A tyrosine, set on a helix among hydrophobic and acidic side chains, marks the site on our target, an ArsD family arsenic metallochaperone from Romboutsia. The binder is a nanobody. Every structure and outcome here comes from computation, not from measurement.

Target: MKKMKIFESAECTVEQTPGAKKDLELMRVHIILSTLRSNGIDVERYNIVYDKSPFIENKKVYMILEDDGIESLPIIVIDDEVVMVGRYPSRGEFAKLLGISKNILINKQNNGILRYLDM

Starting nanobody: QVQLQESGGGLVQAGGSLRLSCAASGSIIGFNAGGWYRQAPGKEREFVAGIKILGSADYADSVKGRFTISRDNAKNTVYLQMNSLKPEDTAVYYCAVEKDKSSNLGLSDAGAYDYWGQGTQVTVSS

Predicted structure:
């Protein structure tokens, strides 16, 4: 099983209000990661404000941040290799990057909202 | 718009210590680099210290070993701990912040910073 790690910025949404474009993206990611966890697939997440050591210890992530700045977050890593910079994967991209069937990410409870949020 | 508010300046005897703070507010989630510059009367503004997002720091030779720059990303704040102060350290100290990565300039290059504070006076008496 491939190990995914997501290095993230401080996502301080002052109001935490659904409907903002960033809030919708984070909601989509939350639902996807929760679905993965329900299927025994844990994705590690590191917040630059609170989880500084992982950013320093991963040389590739460190250099991307030093060269391109905080705007390069989120950074997606699979087995110590950077696979995506500056955005979160779509549902299909999550499946492809993890080497799993998309069907794992289809859940009767959340399939409708994930199809909406992917657009 | 980012606003920078310096604090912690004042009068101190030689050999003493001060801690400067620079709080960034406004349209800011985080900043790429923070820095401190100083300007004494009749002199050019000079680099004191700078710090990158993950804590890598650079210092002017004249302050190495005496000054320590640090940052608190949760508070969007940059600090300058000044120890073993000398009369030569007397100056107005300016905070600077690089919000967005816009160049490959180093921490000691004033052009690297997007926003500047109004300054806080540090006076070191003999």

Numbering runs sequentially along each chain, without an antibody scheme. At the start, the nanobody's CDR2 rests Ile53 against target Ile48 and Ile70, and Leu54 against target Ile48, Phe55, Ile56, Tyr62 and Leu65, while its Lys52 forms a salt bridge with target Glu66. Asn32 in CDR1 hydrogen-bonds to target Glu71 and the Ile70 backbone. In CDR3, Asp100 lies near that same glutamate. Each step mutates the template, the best nanobody so far, and is compared with it.

What does N32D/K52R/L54R do to the starting design?

Result: The variant is a far poorer predicted binder and cannot be placed reliably on the target. Arg54 would bring charge into a hydrophobic patch, and Asp32 would face acidic target Glu71. Either could be responsible, and the effect of Arg52 cannot be separated.

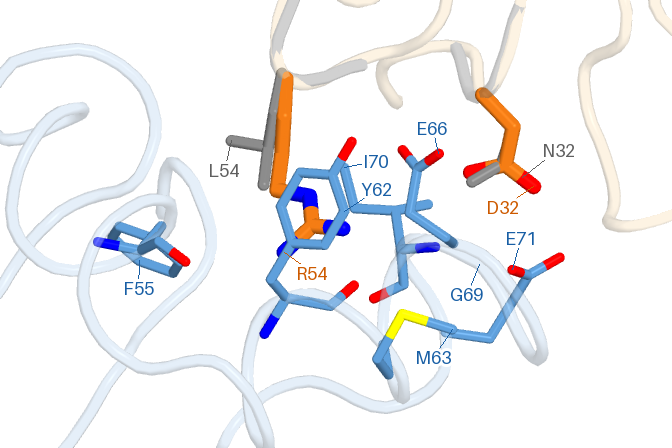
L54R and N32D overlaid on the template's pose near target Phe55, Tyr62 and Glu71, with old side chains gray, new ones orange and target residues blue. In every panel, a dashed line is a polar contact in that particular model; only those that persist from model to model count as bonds in the text.

How does I28V/G30I in CDR1 fare?

Result: It is a better predicted binder and becomes the template. Gly30 only grazed target Ile70, whereas Ile30 rests against it, plausibly burying more hydrophobic surface. Position 28 makes no lasting contact before or after, and neighbouring Ile29 now reaches target Ala10.

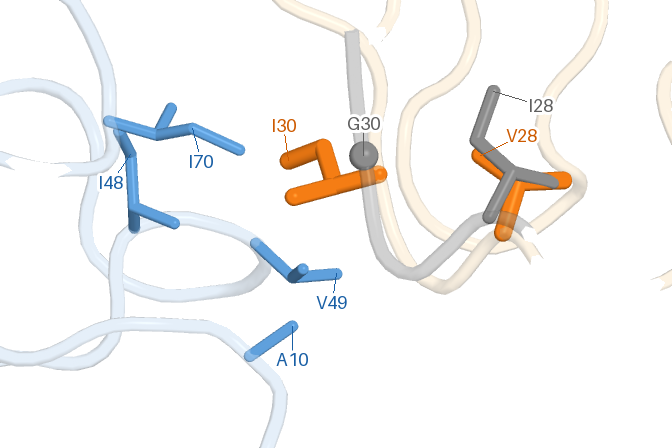
G30I and I28V with target Ala10, Ile48, Val49 and Ile70.

What follows from S56T/A112K?

Result: A better predicted binder emerges, and both mutations are kept. In CDR2, Ser56 merely brushed target Tyr62 and Glu66, but Thr56 hydrogen-bonds to both, perhaps because branching steadies its hydroxyl. The backbone of binder Leu54 also gains a bond to target Glu66. Position 112 in CDR3 stays off the interface.

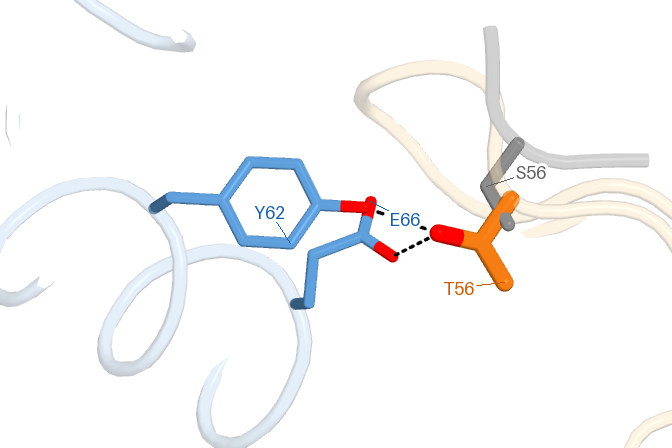
S56T with target Tyr62 and Glu66.

What about S27E/I29L/D100E?

Result: This is neither a better nor a poorer predicted binder, so the template stands. Position 29 trades target Thr13 for Glu11, and Glu27 finds no partner. Glu100, like the aspartate before it, holds a negative charge near target Glu71.

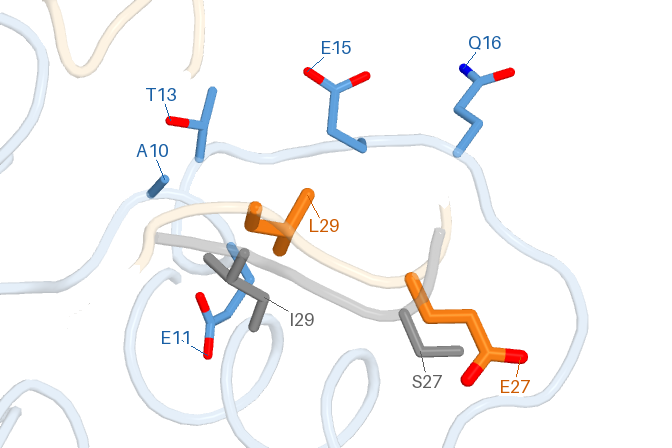
I29L and S27E with target Ala10, Glu11, Thr13 and Glu15.

Where does T56R/D100E lead?

Result: It gives a poorer predicted binder and is dropped. Arg56 leans on target Glu66 but loses threonine's hydrogen bonds to that residue and Tyr62. Glu100 presses against target Glu71, and binder Asn32 loses its bond there. Since the previous step tolerated D100E, Arg56 is the likelier cause, even with binder Lys52 gaining a salt bridge to target Glu66.

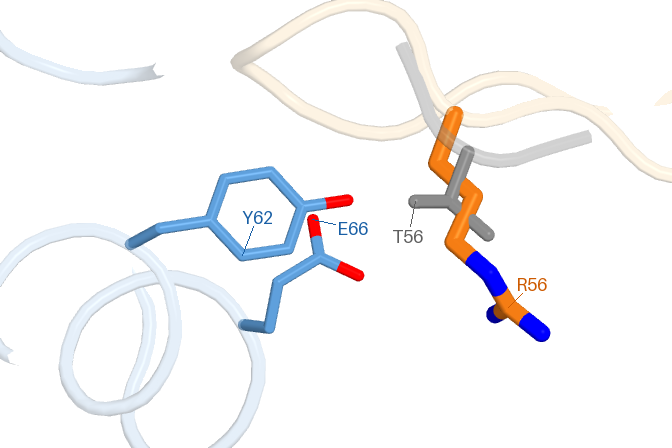
T56R with target Tyr62 and Glu66.

How does S27N/I29L/G55K compare?

Result: The variant is a poorer predicted binder than the template, which stays. Asn27 makes no steady contact, and Leu29 shifts to target Ala10 and Glu11. Unlike the glycine it replaces, Lys55 reaches target Ile56 and bonds through its backbone to Glu66. Meanwhile, binder Asn32 lets go of target Glu71, and binder Lys101 of Asp67 and Asp68. With gains and losses mixed, the contacts give no clear explanation.

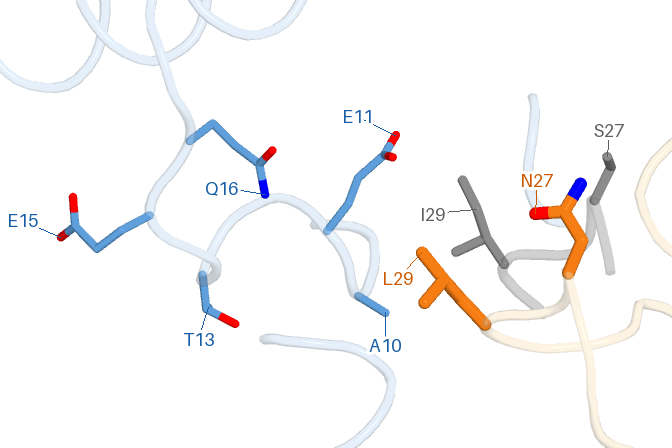
I29L and S27N with target Ala10, Glu11, Thr13 and Gln16.

What happens with S27L/I29D/D100R?

Result: This combination is a better predicted binder, and all three mutations carry forward. Where Ile29 touched target Thr13, Asp29 hydrogen-bonds to Ser9 and the Ala10 backbone and nestles against Ile70, despite the nearby negative charge of Glu11. Arg100 turns a repulsion with target Glu71 into a salt bridge, though binder Asn32 loses its bond to that glutamate. Leu27 stays clear of the target. Both new charged residues could contribute.

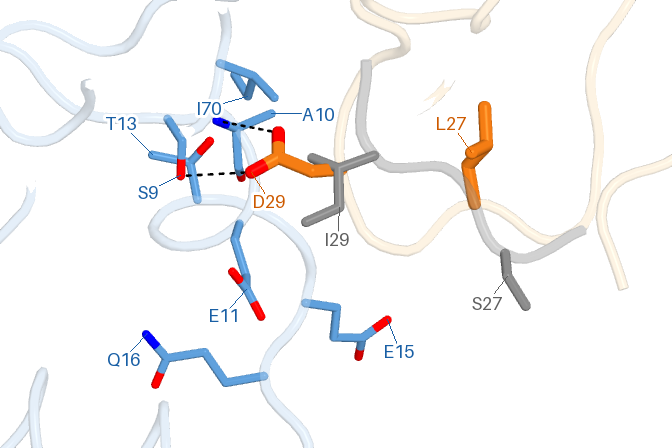
I29D and S27L with target Ser9, Ala10, Glu11 and Ile70.

What does N32V/L54R do?

Result: A far poorer predicted binder results, with no dependable bound structure, and it is discarded. Valine cannot make the side-chain hydrogen bond that Asn32 can offer the target's Ile70 backbone. Arginine again seems ill suited to the hydrophobic surface around binder Leu54.

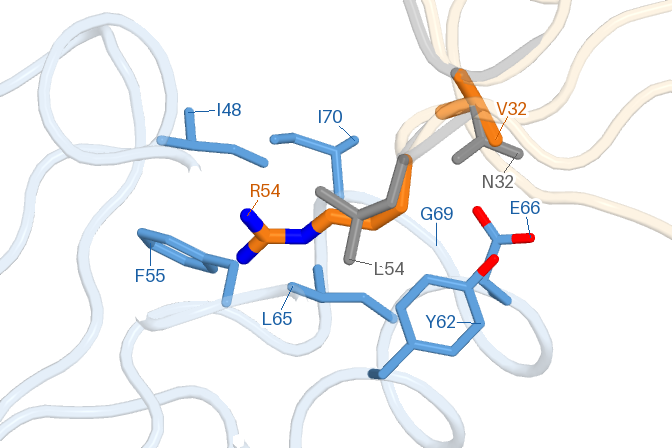
L54R and N32V overlaid on the template's pose near target Phe55, Tyr62, Leu65 and Ile70.

And V28I/L54N?

Result: The variant is a much poorer predicted binder, its placement uncertain, and the template holds. Val28 had come to touch target Glu11, but isoleucine served at that position in the starting design. Suspicion therefore falls on Asn54, near leucine in size but polar, and probably a bad match for target Ile48, Phe55 and Leu65.

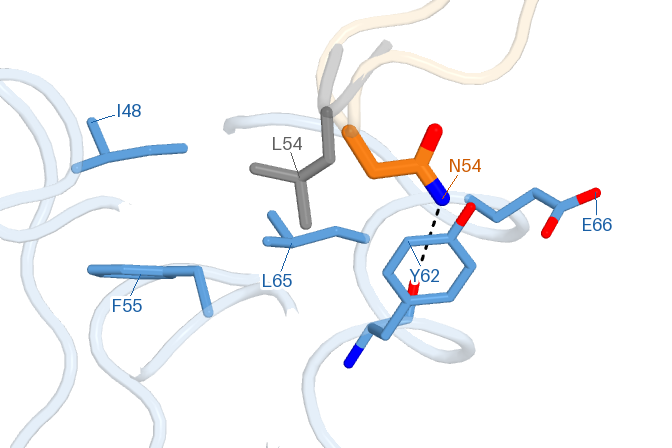
L54N with target Ile48, Phe55, Tyr62 and Leu65.

How does D29G/N32T/R100P turn out?

Result: It is rejected as a far poorer predicted binder, for which no convincing complex forms. The mutations remove the side chains that engaged target Ser9, the Ile70 backbone and Glu71, and proline also constrains the CDR3 backbone. Their shares of the damage are unknown.

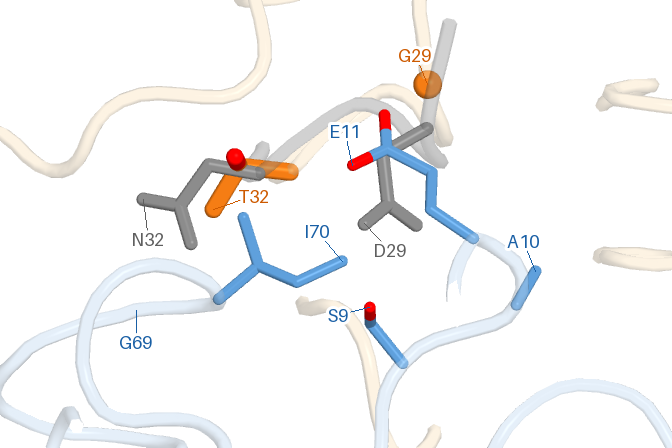
D29G and N32T with target Ser9, Ala10, Glu11 and Ile70.

What comes of D29S/I30F?

Result: The pair makes a far poorer predicted binder and is not kept. Ser29 only skims target Val14 and Ile70, without aspartate's bonds to Ser9 and Ala10. Phe30 keeps target Ile48 and Ile70 and adds Val49, but binder Ile53 loses Ile48. Lost hydrogen bonds, crowding by the ring, or both may account for the drop.

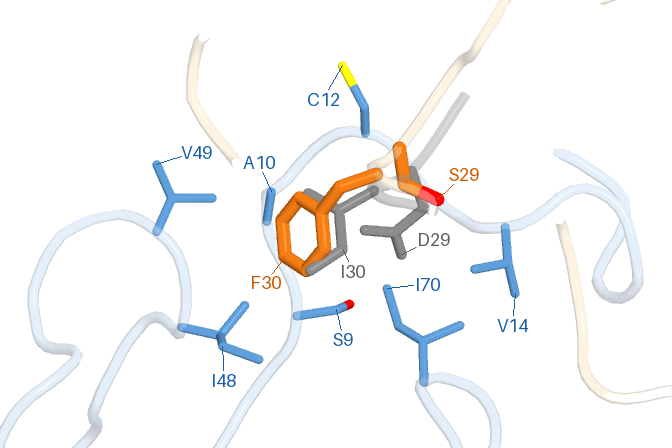
D29S and I30F with target Ser9, Val14, Ile48, Val49 and Ile70.

What is the effect of D29I/I30G?

Result: This is a far poorer predicted binder, lacking a trustworthy binding mode, so the template remains. Both positions revert to their starting residues, giving up Asp29's hydrogen bonds and Ile30's hold on target Ile48 and Ile70. The starting design did dock with these residues, so their effect seems to depend on the rest of the sequence.

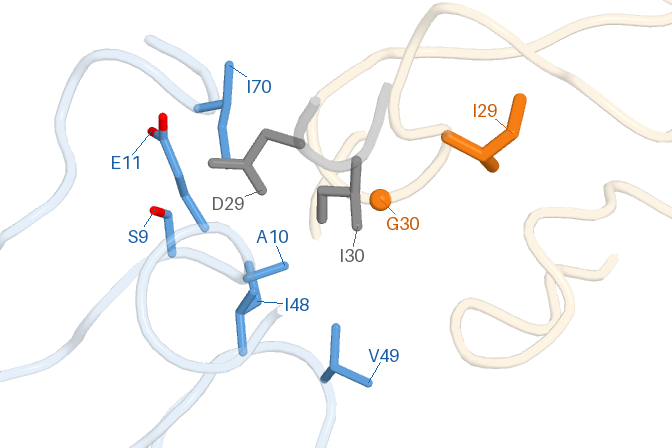
D29I and I30G overlaid on the template's pose near target Ser9, Ala10, Ile48 and Ile70.

How does N32S/I53L/L54F perform?

Result: The variant is a much poorer predicted binder and is set aside. Ser32 no longer reaches the target's Ile70 backbone. Leu53 keeps only target Ile48, losing Leu65, Glu66 and Ile70. Phe54 still covers the hydrophobic patch, but neither it nor binder Thr56 bonds to target Glu66. Shape evidently matters here as well as hydrophobicity, though no single mutation is isolated.

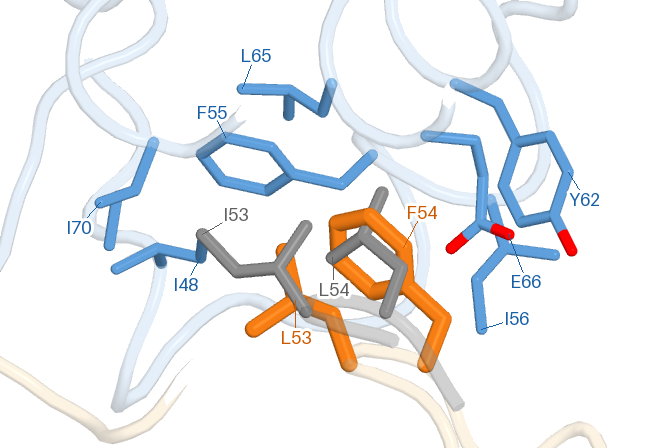
L54F and I53L with target Ile48, Phe55, Leu65, Glu66 and Ile70.

What does I53V/L54Y bring?

Result: It yields a far poorer predicted binder, leaving the template in place. The shorter Val53 keeps its backbone bond to target Glu66 but loses Ile48, Leu65 and Ile70. Tyr54 retains most of leucine's contacts. Farther off, binder Asp29 releases target Ser9 and binder Arg100 loses its salt bridge, which suggests that the nanobody sits differently.

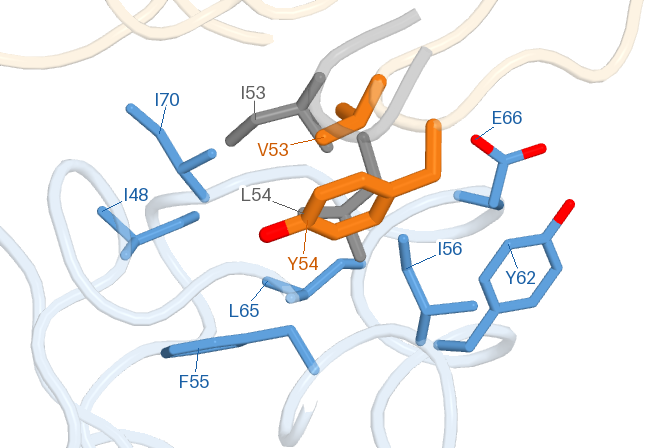
L54Y and I53V with target Ile48, Phe55, Tyr62, Leu65 and Ile70.

What about D29G/L54Y?

Result: Here the variant is a far poorer predicted binder, with no reliable pose, and is dropped. Glycine removes the side chain that bonded to target Ser9 and Ala10, while tyrosine may be too bulky for leucine's place. Each has appeared in another unsuccessful variant, so neither can be singled out.

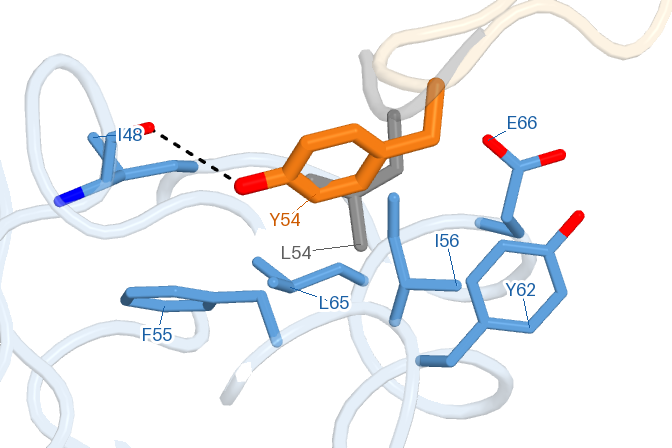
L54Y with target Ile48, Phe55, Tyr62 and Leu65.

How does I30V/R100W compare?

Result: It is about as good a predicted binder as the template, which is retained. Val30 preserves the contacts with target Ile48 and Ile70. Trp100 only grazes target Glu71, so arginine's salt bridge appears dispensable, although new hydrogen bonds from binder Asp29 to the target's Glu11 backbone and from binder Gly55 to Glu66 may compensate.

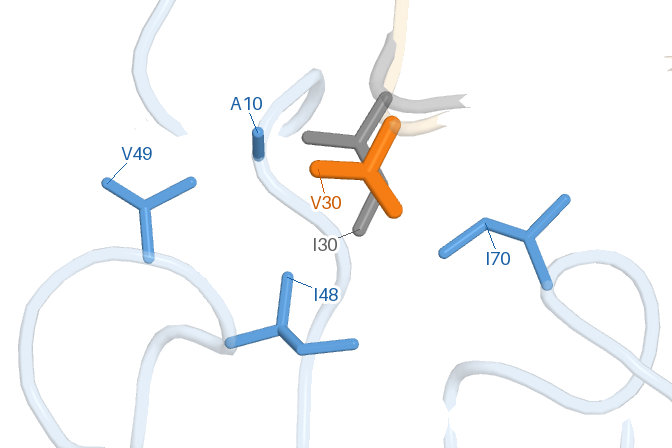
I30V with target Ile48, Val49 and Ile70.

The best design overall carries S27L/I28V/I29D/G30I/S56T/D100R/A112K. It is a far better predicted binder than the starting nanobody, and its interface is modelled with confidence.

Final nanobody: QVQLQESGGGLVQAGGSLRLSCAASGLVDIFNAGGWYRQAPGKEREFVAGIKILGTADYADSVKGRFTISRDNAKNTVYLQMNSLKPEDTAVYYCAVEKRKSSNLGLSDAGKYDYWGQGTQVTVSS

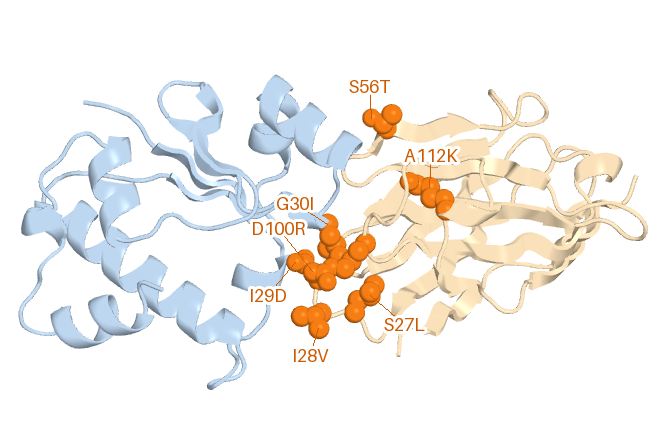
The whole final complex, with the target pale blue, the binder pale orange and side chains that differ from the start as orange spheres.

The predictions favor aliphatic side chains over the target's hydrophobic surface: binder Leu54 against Ile48, Phe55, Tyr62 and Leu65, Ile53 against Ile48, Leu65 and Ile70, and isoleucine or valine at binder position 30 against Ile48 and Ile70. Around this core they favor compact hydrogen-bonding residues: Asp29 for target Ser9 and Ala10, Asn32 for the target's Ile70 backbone, and Thr56 for target Tyr62 and Glu66. Arginine at binder position 100 complements target Glu71, though tryptophan seems tolerated. Positions 27 and 112 make no steady contact.

The predictions argue against charged, polar or aromatic replacements for Leu54, against changing Ile53 or Asn32, against giving up Asp29, and against arginine at position 56. Because mutations always came in groups, these preferences are inferences from the pattern across steps.